The target is a bacterial TfoX N-terminal domain-containing protein.

Target sequence: MAYSEDIATHIRQALAHLPDVEEKKMFGGLAFMVNNKMCMTANANRMMCRIDPALHEEALQREGCTTVVMKGREYRGYVYIHADSLKTPADFDYWVSLAVDFNEKIKDA

Starting nanobody, numbered sequentially along the chain: QVQLQESGGGLVQAGGSLRLSCAVSGISVDYLLVYWYRQAPGKQRELVAIIFGSGGPAYADSAKGRFTISRDNTKNTVYLQMDNLKPEDTAVYYCNADYGVSNYWGQGTQVTVSS

Predicted structure:
Amino acid sequence: MAYSEDIATHIRQALAHLPDVEEKKMFGGLAFMVNNKMCMTANANRMMCRIDPALHEEALQREGCTTVVMKGREYRGYVYIHADSLKTPADFDYWVSLAVDFNEKIKDA
Amino acid sequence: QVQLQESGGGLVQAGGSLRLSCAVSGISVDYLLVYWYRQAPGKQRELVAIIFGSGGPAYADSAKGRFTISRDNTKNTVYLQMDNLKPEDTAVYYCNADYGVSNYWGQGTQVTVSS
């Protein structure tokens, strides 16, 4: 199991203002749990974000964004963003805002 | 339409085992991110384990090495195998899943571990 410490550090910093953030090793990387729900992961050469499924097609228009696929099954609302598209804090902030907004919608856990 | 039903709780002595089930109807469990949470009286609900797609499971520190989450797609059911139970594992255990912006809960199953 491997993940980019650079991606992980950026996610950690971007979520630093939120209460109830925990880090768990899962899904081949480092998952960031917010309000006891999976929010984002740092992987070896990409970041995964959970976003509102209604935004999925719009999100795919951004460079480096692809749908999460597991054993041939596509997961709407789950996207990978390749590390090459995460060069600045602003790049991270965009995806973090979408992931946090979605987490707020489902946090009633 | 989507429903989750927990079962398998009960009274067990410390060191014993229980297997909890979360039967899912209305959608294939393959589409779901499924969590097990637990809540003891007077405490906050806490994550115990999570399973998603074909990805590996994850566990809270208190469950690591003692609990195993798994999925049986033919029965559309998620399991929590709990071994070497301790009195501090006493709680109501809930399965939870989200799909889209919807959030689904079972009613919970009581696990009581006597010393």

All structures and binding changes described here were predicted computationally, and none was confirmed by measurement.

## Round 1: L33A

With L33A, the complex was predicted to form less readily than with the starting design. The binder's Leu33, in CDR1, had rested against Met38 and Arg50 on the target's strands. Alanine reached neither and only grazed the target's Tyr78, probably leaving a gap. New polar contacts elsewhere, including a salt bridge to the target's Lys24, did not compensate.

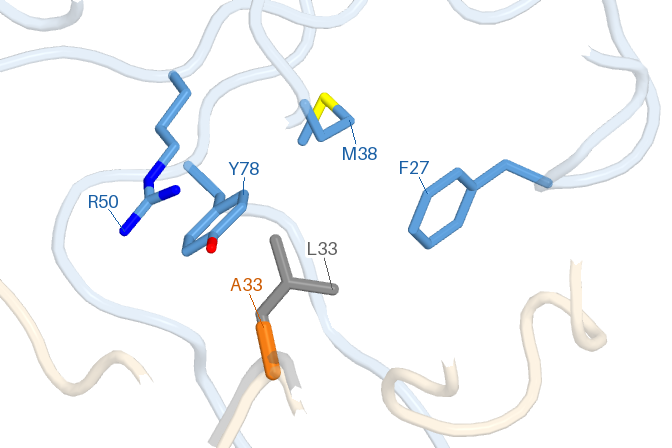
L33A near the target's Phe27, Met38, Arg50 and Tyr78, with the old side chain gray, the new one orange and target residues blue. Only one of the repeated predictions is pictured each time, with dashes for its possible hydrogen bonds; the discussion ignores those that don't recur across predictions.

## Round 2: L33F

L33F came out far behind the starting design in predicted binding. The complex could not be modelled with confidence, so there were no new contacts to examine. A rigid ring may have fitted poorly where leucine met the target's Met38 and Arg50.

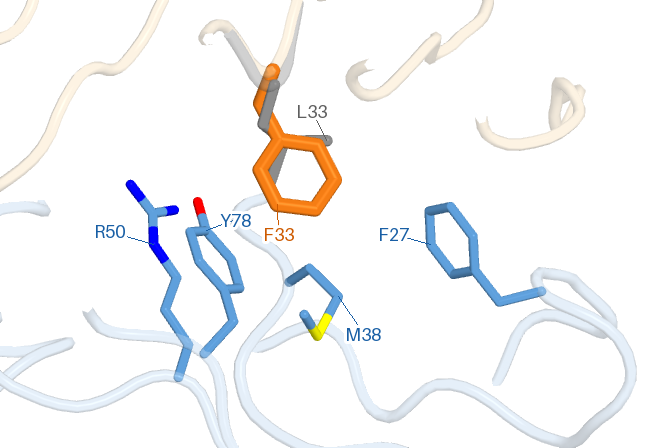
L33F with the target's Phe27, Met38, Arg50 and Tyr78.

## Round 3: G53L

G53L made the binder stickier toward the target in the prediction. The binder's Gly53, in CDR2, had only brushed the target's Tyr75, whereas leucine lay against Met70, Tyr75 and Tyr78. Next door, the binder's Phe52 left the target's Phe27 and gained Met26, Ala31 and Met38. Covering this hydrophobic surface probably supplied the benefit. G53L was carried forward in the best design so far.

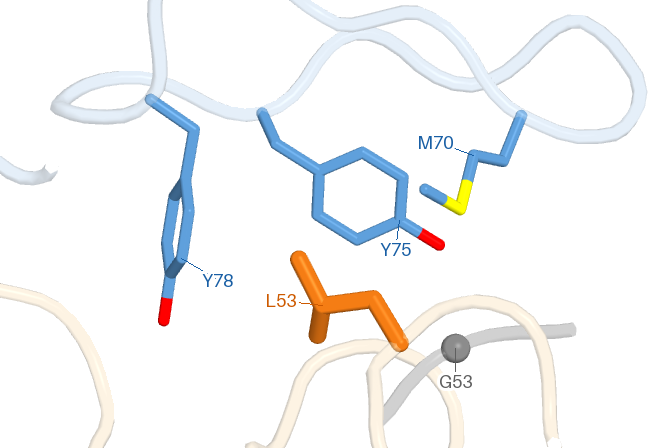
G53L with the target's Met70, Tyr75 and Tyr78.

## Round 4: N96G

Against the best design so far, N96G likely lost on binding, by a wide margin. The binder's Asn96, at the base of CDR3, had formed a hydrogen bond with the target's Lys37, and the variant gave no reliable model of the complex. Glycine removes that bonding group and also makes a backbone more flexible, so either effect could have contributed.

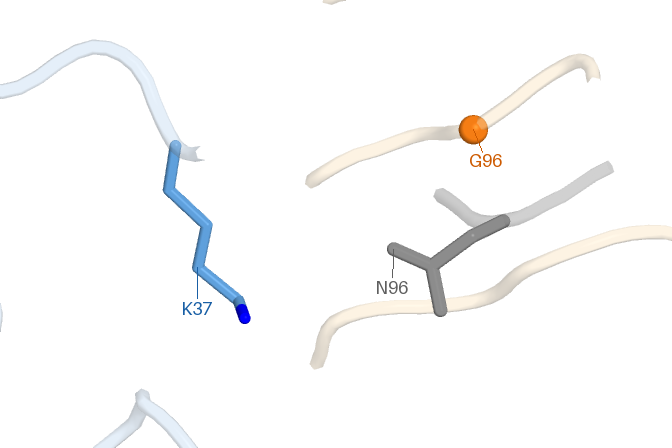
N96G with the target's Lys37.

## Round 5: A58T

Upon A58T, the modelled complex formed much less readily. The binder's Ala58, in CDR2, had made only glancing contact with the target's Lys24 and Lys25. Threonine hydrogen-bonded to the Lys25 backbone and touched Met26. However, the binder's Leu33, Phe52 and Leu53 lost their contacts with the target's Arg50, Ala31 and Tyr78, respectively, and the binder's Arg71 approached the like-charged Lys71 of the target. The local gain seemingly cost a better overall fit.

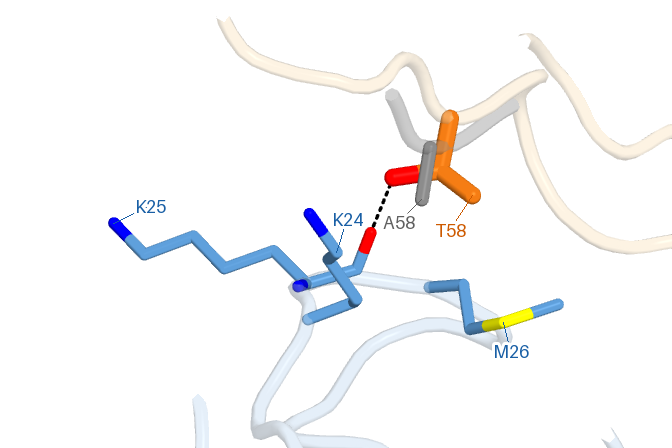
A58T with the target's Lys24, Lys25 and Met26.

## Round 6: A58K

A58K was predicted to fall far behind the best design so far, and no trustworthy binding arrangement emerged. Lysine would bring a long, positively charged side chain toward the target's Lys24 and Lys25. Crowding and repulsion were both plausible, although the uncharged threonine had also fared badly here.

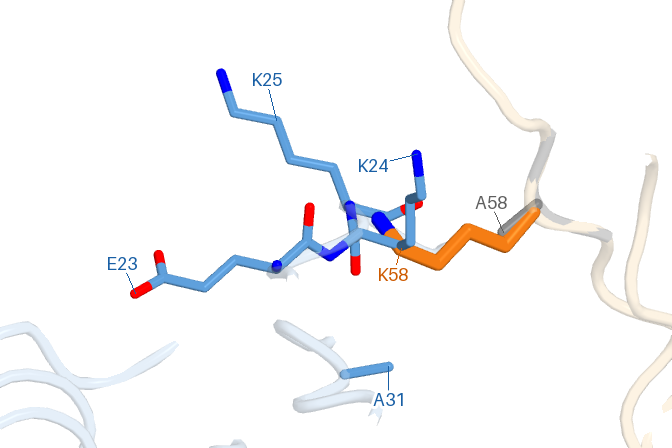
A58K laid onto the earlier design's pose, with the target's Glu23, Lys24, Lys25 and Ala31.

## Round 7: Y31I

Y31I left the binder less sticky in the prediction. The binder's Tyr31, in CDR1, had both leaned on and hydrogen-bonded to Arg73 in a target loop. Isoleucine touched the target's Arg73 and Tyr75 but could not form that bond. This round alone could not separate the missing bond from the altered shape, since isoleucine also branches close to the backbone.

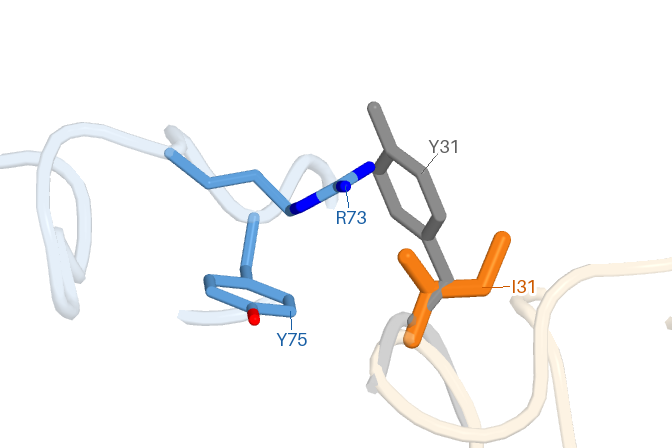
Y31I with the target's Arg73 and Tyr75.

## Round 8: L53S

L53S likely lost on binding to the best design so far. The binder's Leu53 had spanned the target's Met70, Tyr75 and Tyr78, while serine reached only Tyr75, adding a hydrogen bond to it. The binder's Phe52 shifted from the target's Met26, Ala31 and Met38 toward Met70 and Tyr75. Together with the glycine result, this suggested that the site rewarded hydrophobic bulk more than a small polar group.

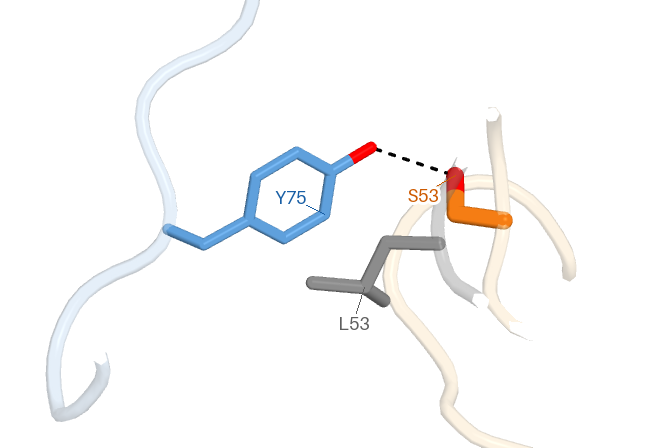
L53S with the target's Tyr75, the old binder laid onto the new pose.

## Round 9: G100E

With G100E, the complex was expected to form more readily. The binder's Gly100, in CDR3, had only skimmed the target's Arg50, Pro53, Phe102 and Ile106. Glutamate settled against the target's Pro53 and Arg76, while the binder's Val101 gained contact with that proline and its Trp105 with the target's Ala109. A negative charge near arginine may have helped, but no salt bridge appeared, so added packing was the more direct explanation. G100E joined G53L in the best design so far.

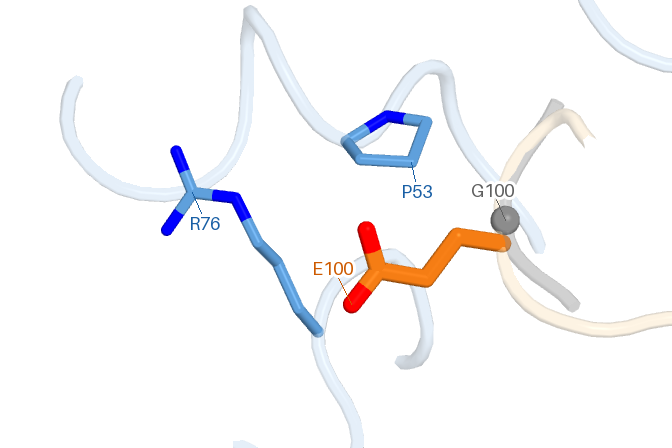
G100E with the target's Pro53 and Arg76.

## Round 10: N103S

N103S came out ahead of the best design so far in predicted binding. By this stage the binder's Asn103, in CDR3, touched only the target's Ala109, and the smaller serine did the same. Elsewhere, the binder's Leu33 and Trp105 lost packing against the target's Tyr78 and Ala109, respectively. These contacts did not explain the gain. The change was kept, making G53L/G100E/N103S the best design so far.

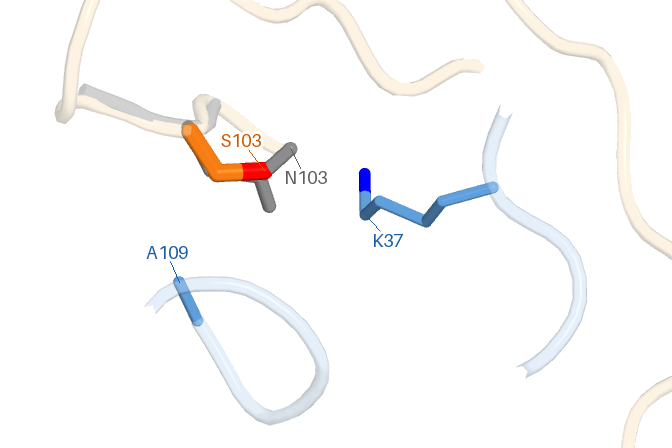
N103S with the target's Lys37 and Ala109.

## Round 11: D30E

D30E made the modelled binder no more or less sticky, and it was not kept. Like the binder's Asp30 in CDR1, glutamate formed a salt bridge with the target's Arg73 and a backbone hydrogen bond to Tyr75. The longer chain also lay along Arg73, while the binder's Tyr31 lost its hydrogen bond to that arginine. Either acid apparently served.

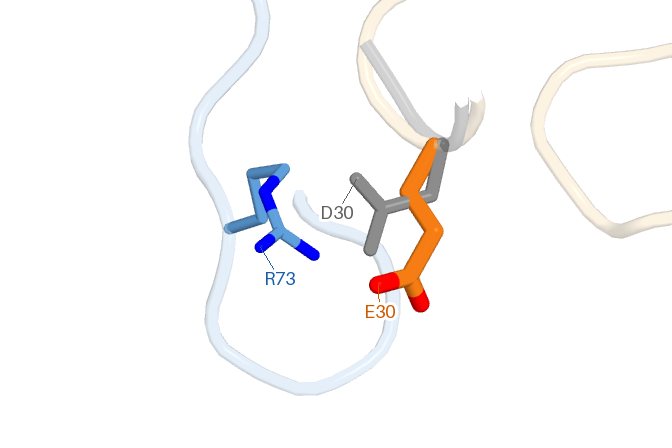
D30E with the target's Arg73.

## Round 12: A58L

Against the best design so far, A58L likely lost on binding. Leucine pressed against the target's Lys24 and Met26, where alanine had made little contact. Meanwhile the binder's Tyr35 lost the target's Met33, and its Phe52 exchanged the target's Ala31 for Met70, as it had with threonine. Larger side chains at position 58 seemed to disturb the fit nearby, although the penalty did not simply follow size.

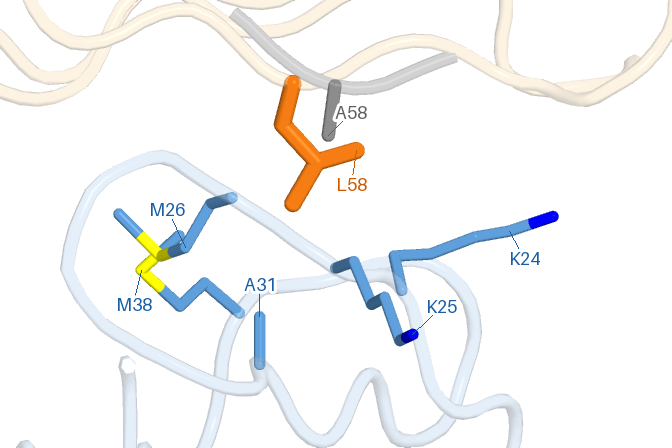
A58L with the target's Lys24, Lys25, Met26, Ala31 and Met38.

## Round 13: Y31L

With Y31L, the complex was predicted to form about as readily as before, and tyrosine was retained. Leucine kept the packing against the target's Arg73 but gave up the hydrogen bond. That bond therefore appeared dispensable, and the earlier isoleucine result more likely reflected side-chain shape. Tyrosine and leucine both branch farther from the backbone than isoleucine does.

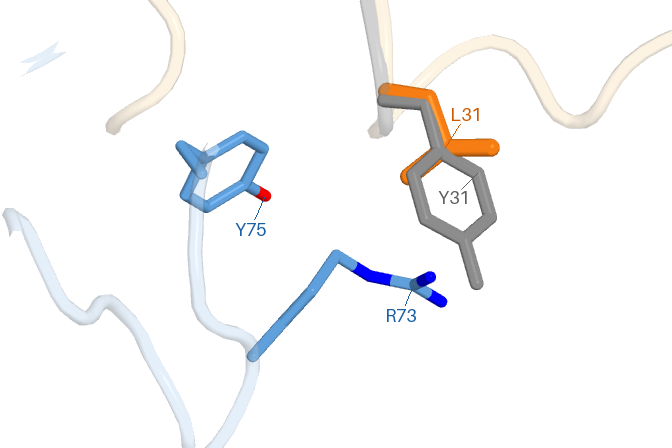
Y31L with the target's Arg73 and Tyr75.

## Round 14: V101I

V101I came out roughly level with the best design so far in predicted binding and was not adopted. The binder's Val101, in CDR3, had touched the target's Pro53 and Phe102, both in helices. Isoleucine kept only Phe102. Either branched hydrophobic residue seemed adequate beside this aromatic ring, and the extra carbon brought no evident benefit.

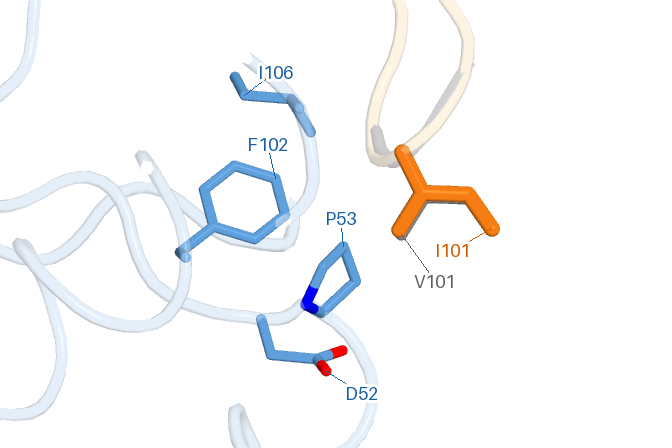
V101I with the target's Asp52, Pro53, Phe102 and Ile106.

## Round 15: L33F

L33F, now made in the G53L/G100E/N103S design, rendered the binder much less sticky in the prediction. This time contacts could be examined: phenylalanine kept the target's Met38 but touched Tyr78 in place of Arg50. With alanine and phenylalanine both losing the Arg50 contact, the site appeared to need something close to leucine's size and shape.

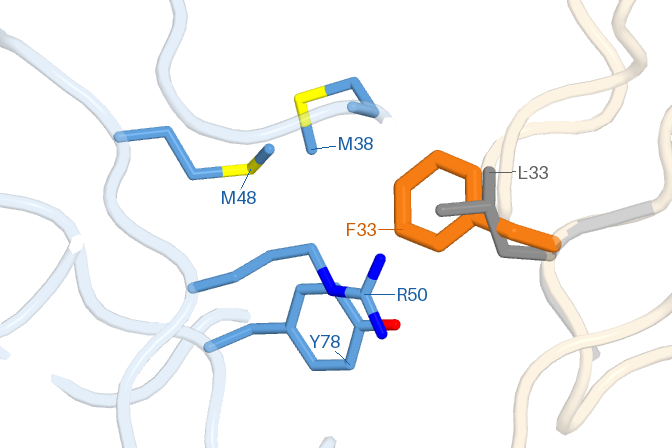
L33F with the target's Met38, Met48, Arg50 and Tyr78.

## Round 16: F52W

F52W likely lost heavily on binding to the best design so far. The binder's Phe52, in CDR2, had nestled among the target's Met26, Ala31 and Met38. Tryptophan kept Met38 but otherwise lay against Phe27, Met70, Tyr75 and Tyr78, and the binder's Leu53 lost its hold on the target's Tyr78. The larger ring probably could not occupy the same recess and intruded on its neighbor's surface. Broader contact did not imply a better fit.

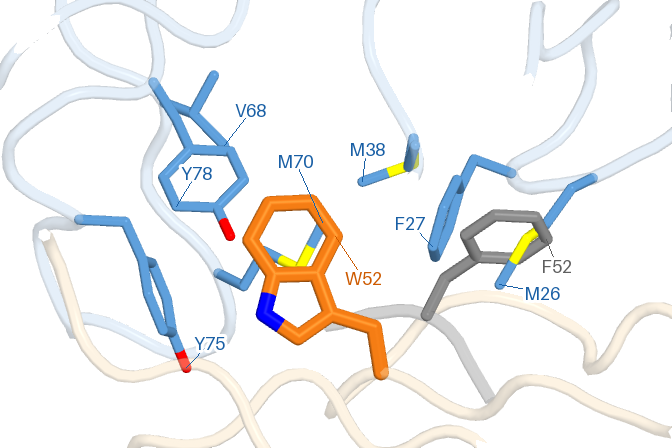
F52W with the target's Met26, Phe27, Met38, Val68, Met70, Tyr75 and Tyr78.

## Round 17: D98E

Upon D98E, the modelled complex formed about as readily, so aspartate stayed. The binder's Asp98, in CDR3, had made salt bridges with the target's Lys37 and Arg50. Glutamate preserved these and lost only the packing against Arg50. As at the binder's position 30, the acid's exact length seemed unimportant while the charges still paired.

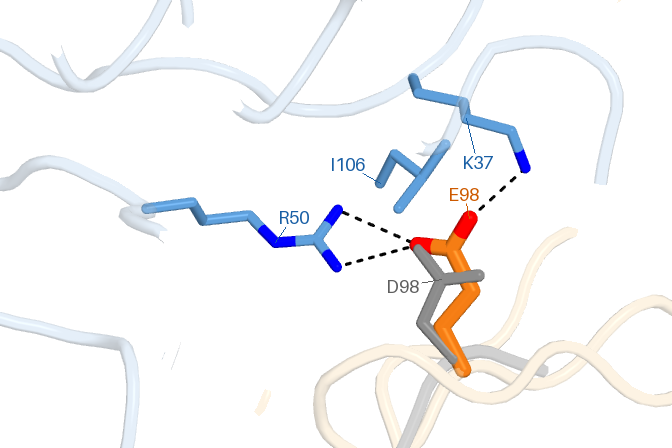
D98E with the target's Lys37, Arg50 and Ile106.

## Round 18: E100Y

E100Y ended far behind the best design so far in predicted binding. Tyrosine still touched the target's Arg76 but lost the contact that glutamate had made with Pro53, along with the negative charge. Since glutamate had also outperformed glycine, the site seemed to suit a flexible acidic chain, though the roles of charge and shape remained unresolved.

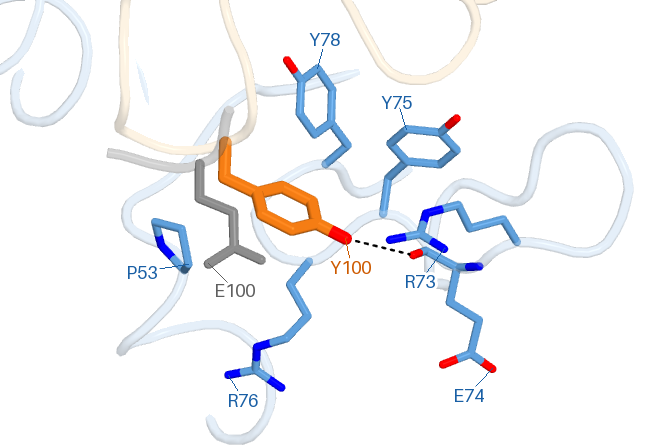
E100Y with the target's Pro53, Arg73, Glu74, Tyr75, Arg76 and Tyr78.

## The resulting design

The best design overall was G53L/G100E/N103S. It had a confidently modelled interface and was predicted to bind far better than the starting nanobody.

Final sequence: QVQLQESGGGLVQAGGSLRLSCAVSGISVDYLLVYWYRQAPGKQRELVAIIFLSGGPAYADSAKGRFTISRDNTKNTVYLQMDNLKPEDTAVYYCNADYEVSSYWGQGTQVTVSS

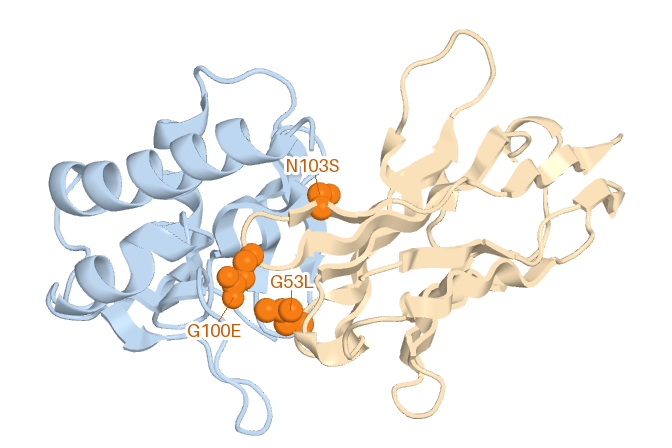
The whole final complex, with the target pale blue, the binder pale orange and the side chains that differ from the start as orange spheres.

## What the target wants from a binder

The predictions favored closely fitted hydrophobic side chains at the center of the interface. The binder's Leu33 met the target's Met38 and Arg50, its Phe52 sat among Met26, Ala31 and Met38, and its Leu53 covered Tyr75 and Tyr78. Valine or isoleucine at binder position 101 served against the target's Phe102, and tyrosine or leucine at position 31 against Arg73.

The target's basic residues were met by acidic and polar partners. Either acid worked at binder position 30, facing Arg73, and at position 98, facing Lys37 and Arg50. The predictions also favored asparagine at position 96, bonded to Lys37, glutamate at 100, beside Pro53 and Arg76, and, for unclear reasons, serine at 103. The binder's Tyr35 and Tyr37 hydrogen-bonded to the backbone of the target's Met38 and Asn36, respectively, but were never varied.

The predictions disfavored larger rings at binder positions 33 and 52, tyrosine at 100, isoleucine at 31, and shrinking the side chains at 33, 53 or 96. At position 58, facing the target's Lys24 and Lys25, they favored alanine over every larger residue tried.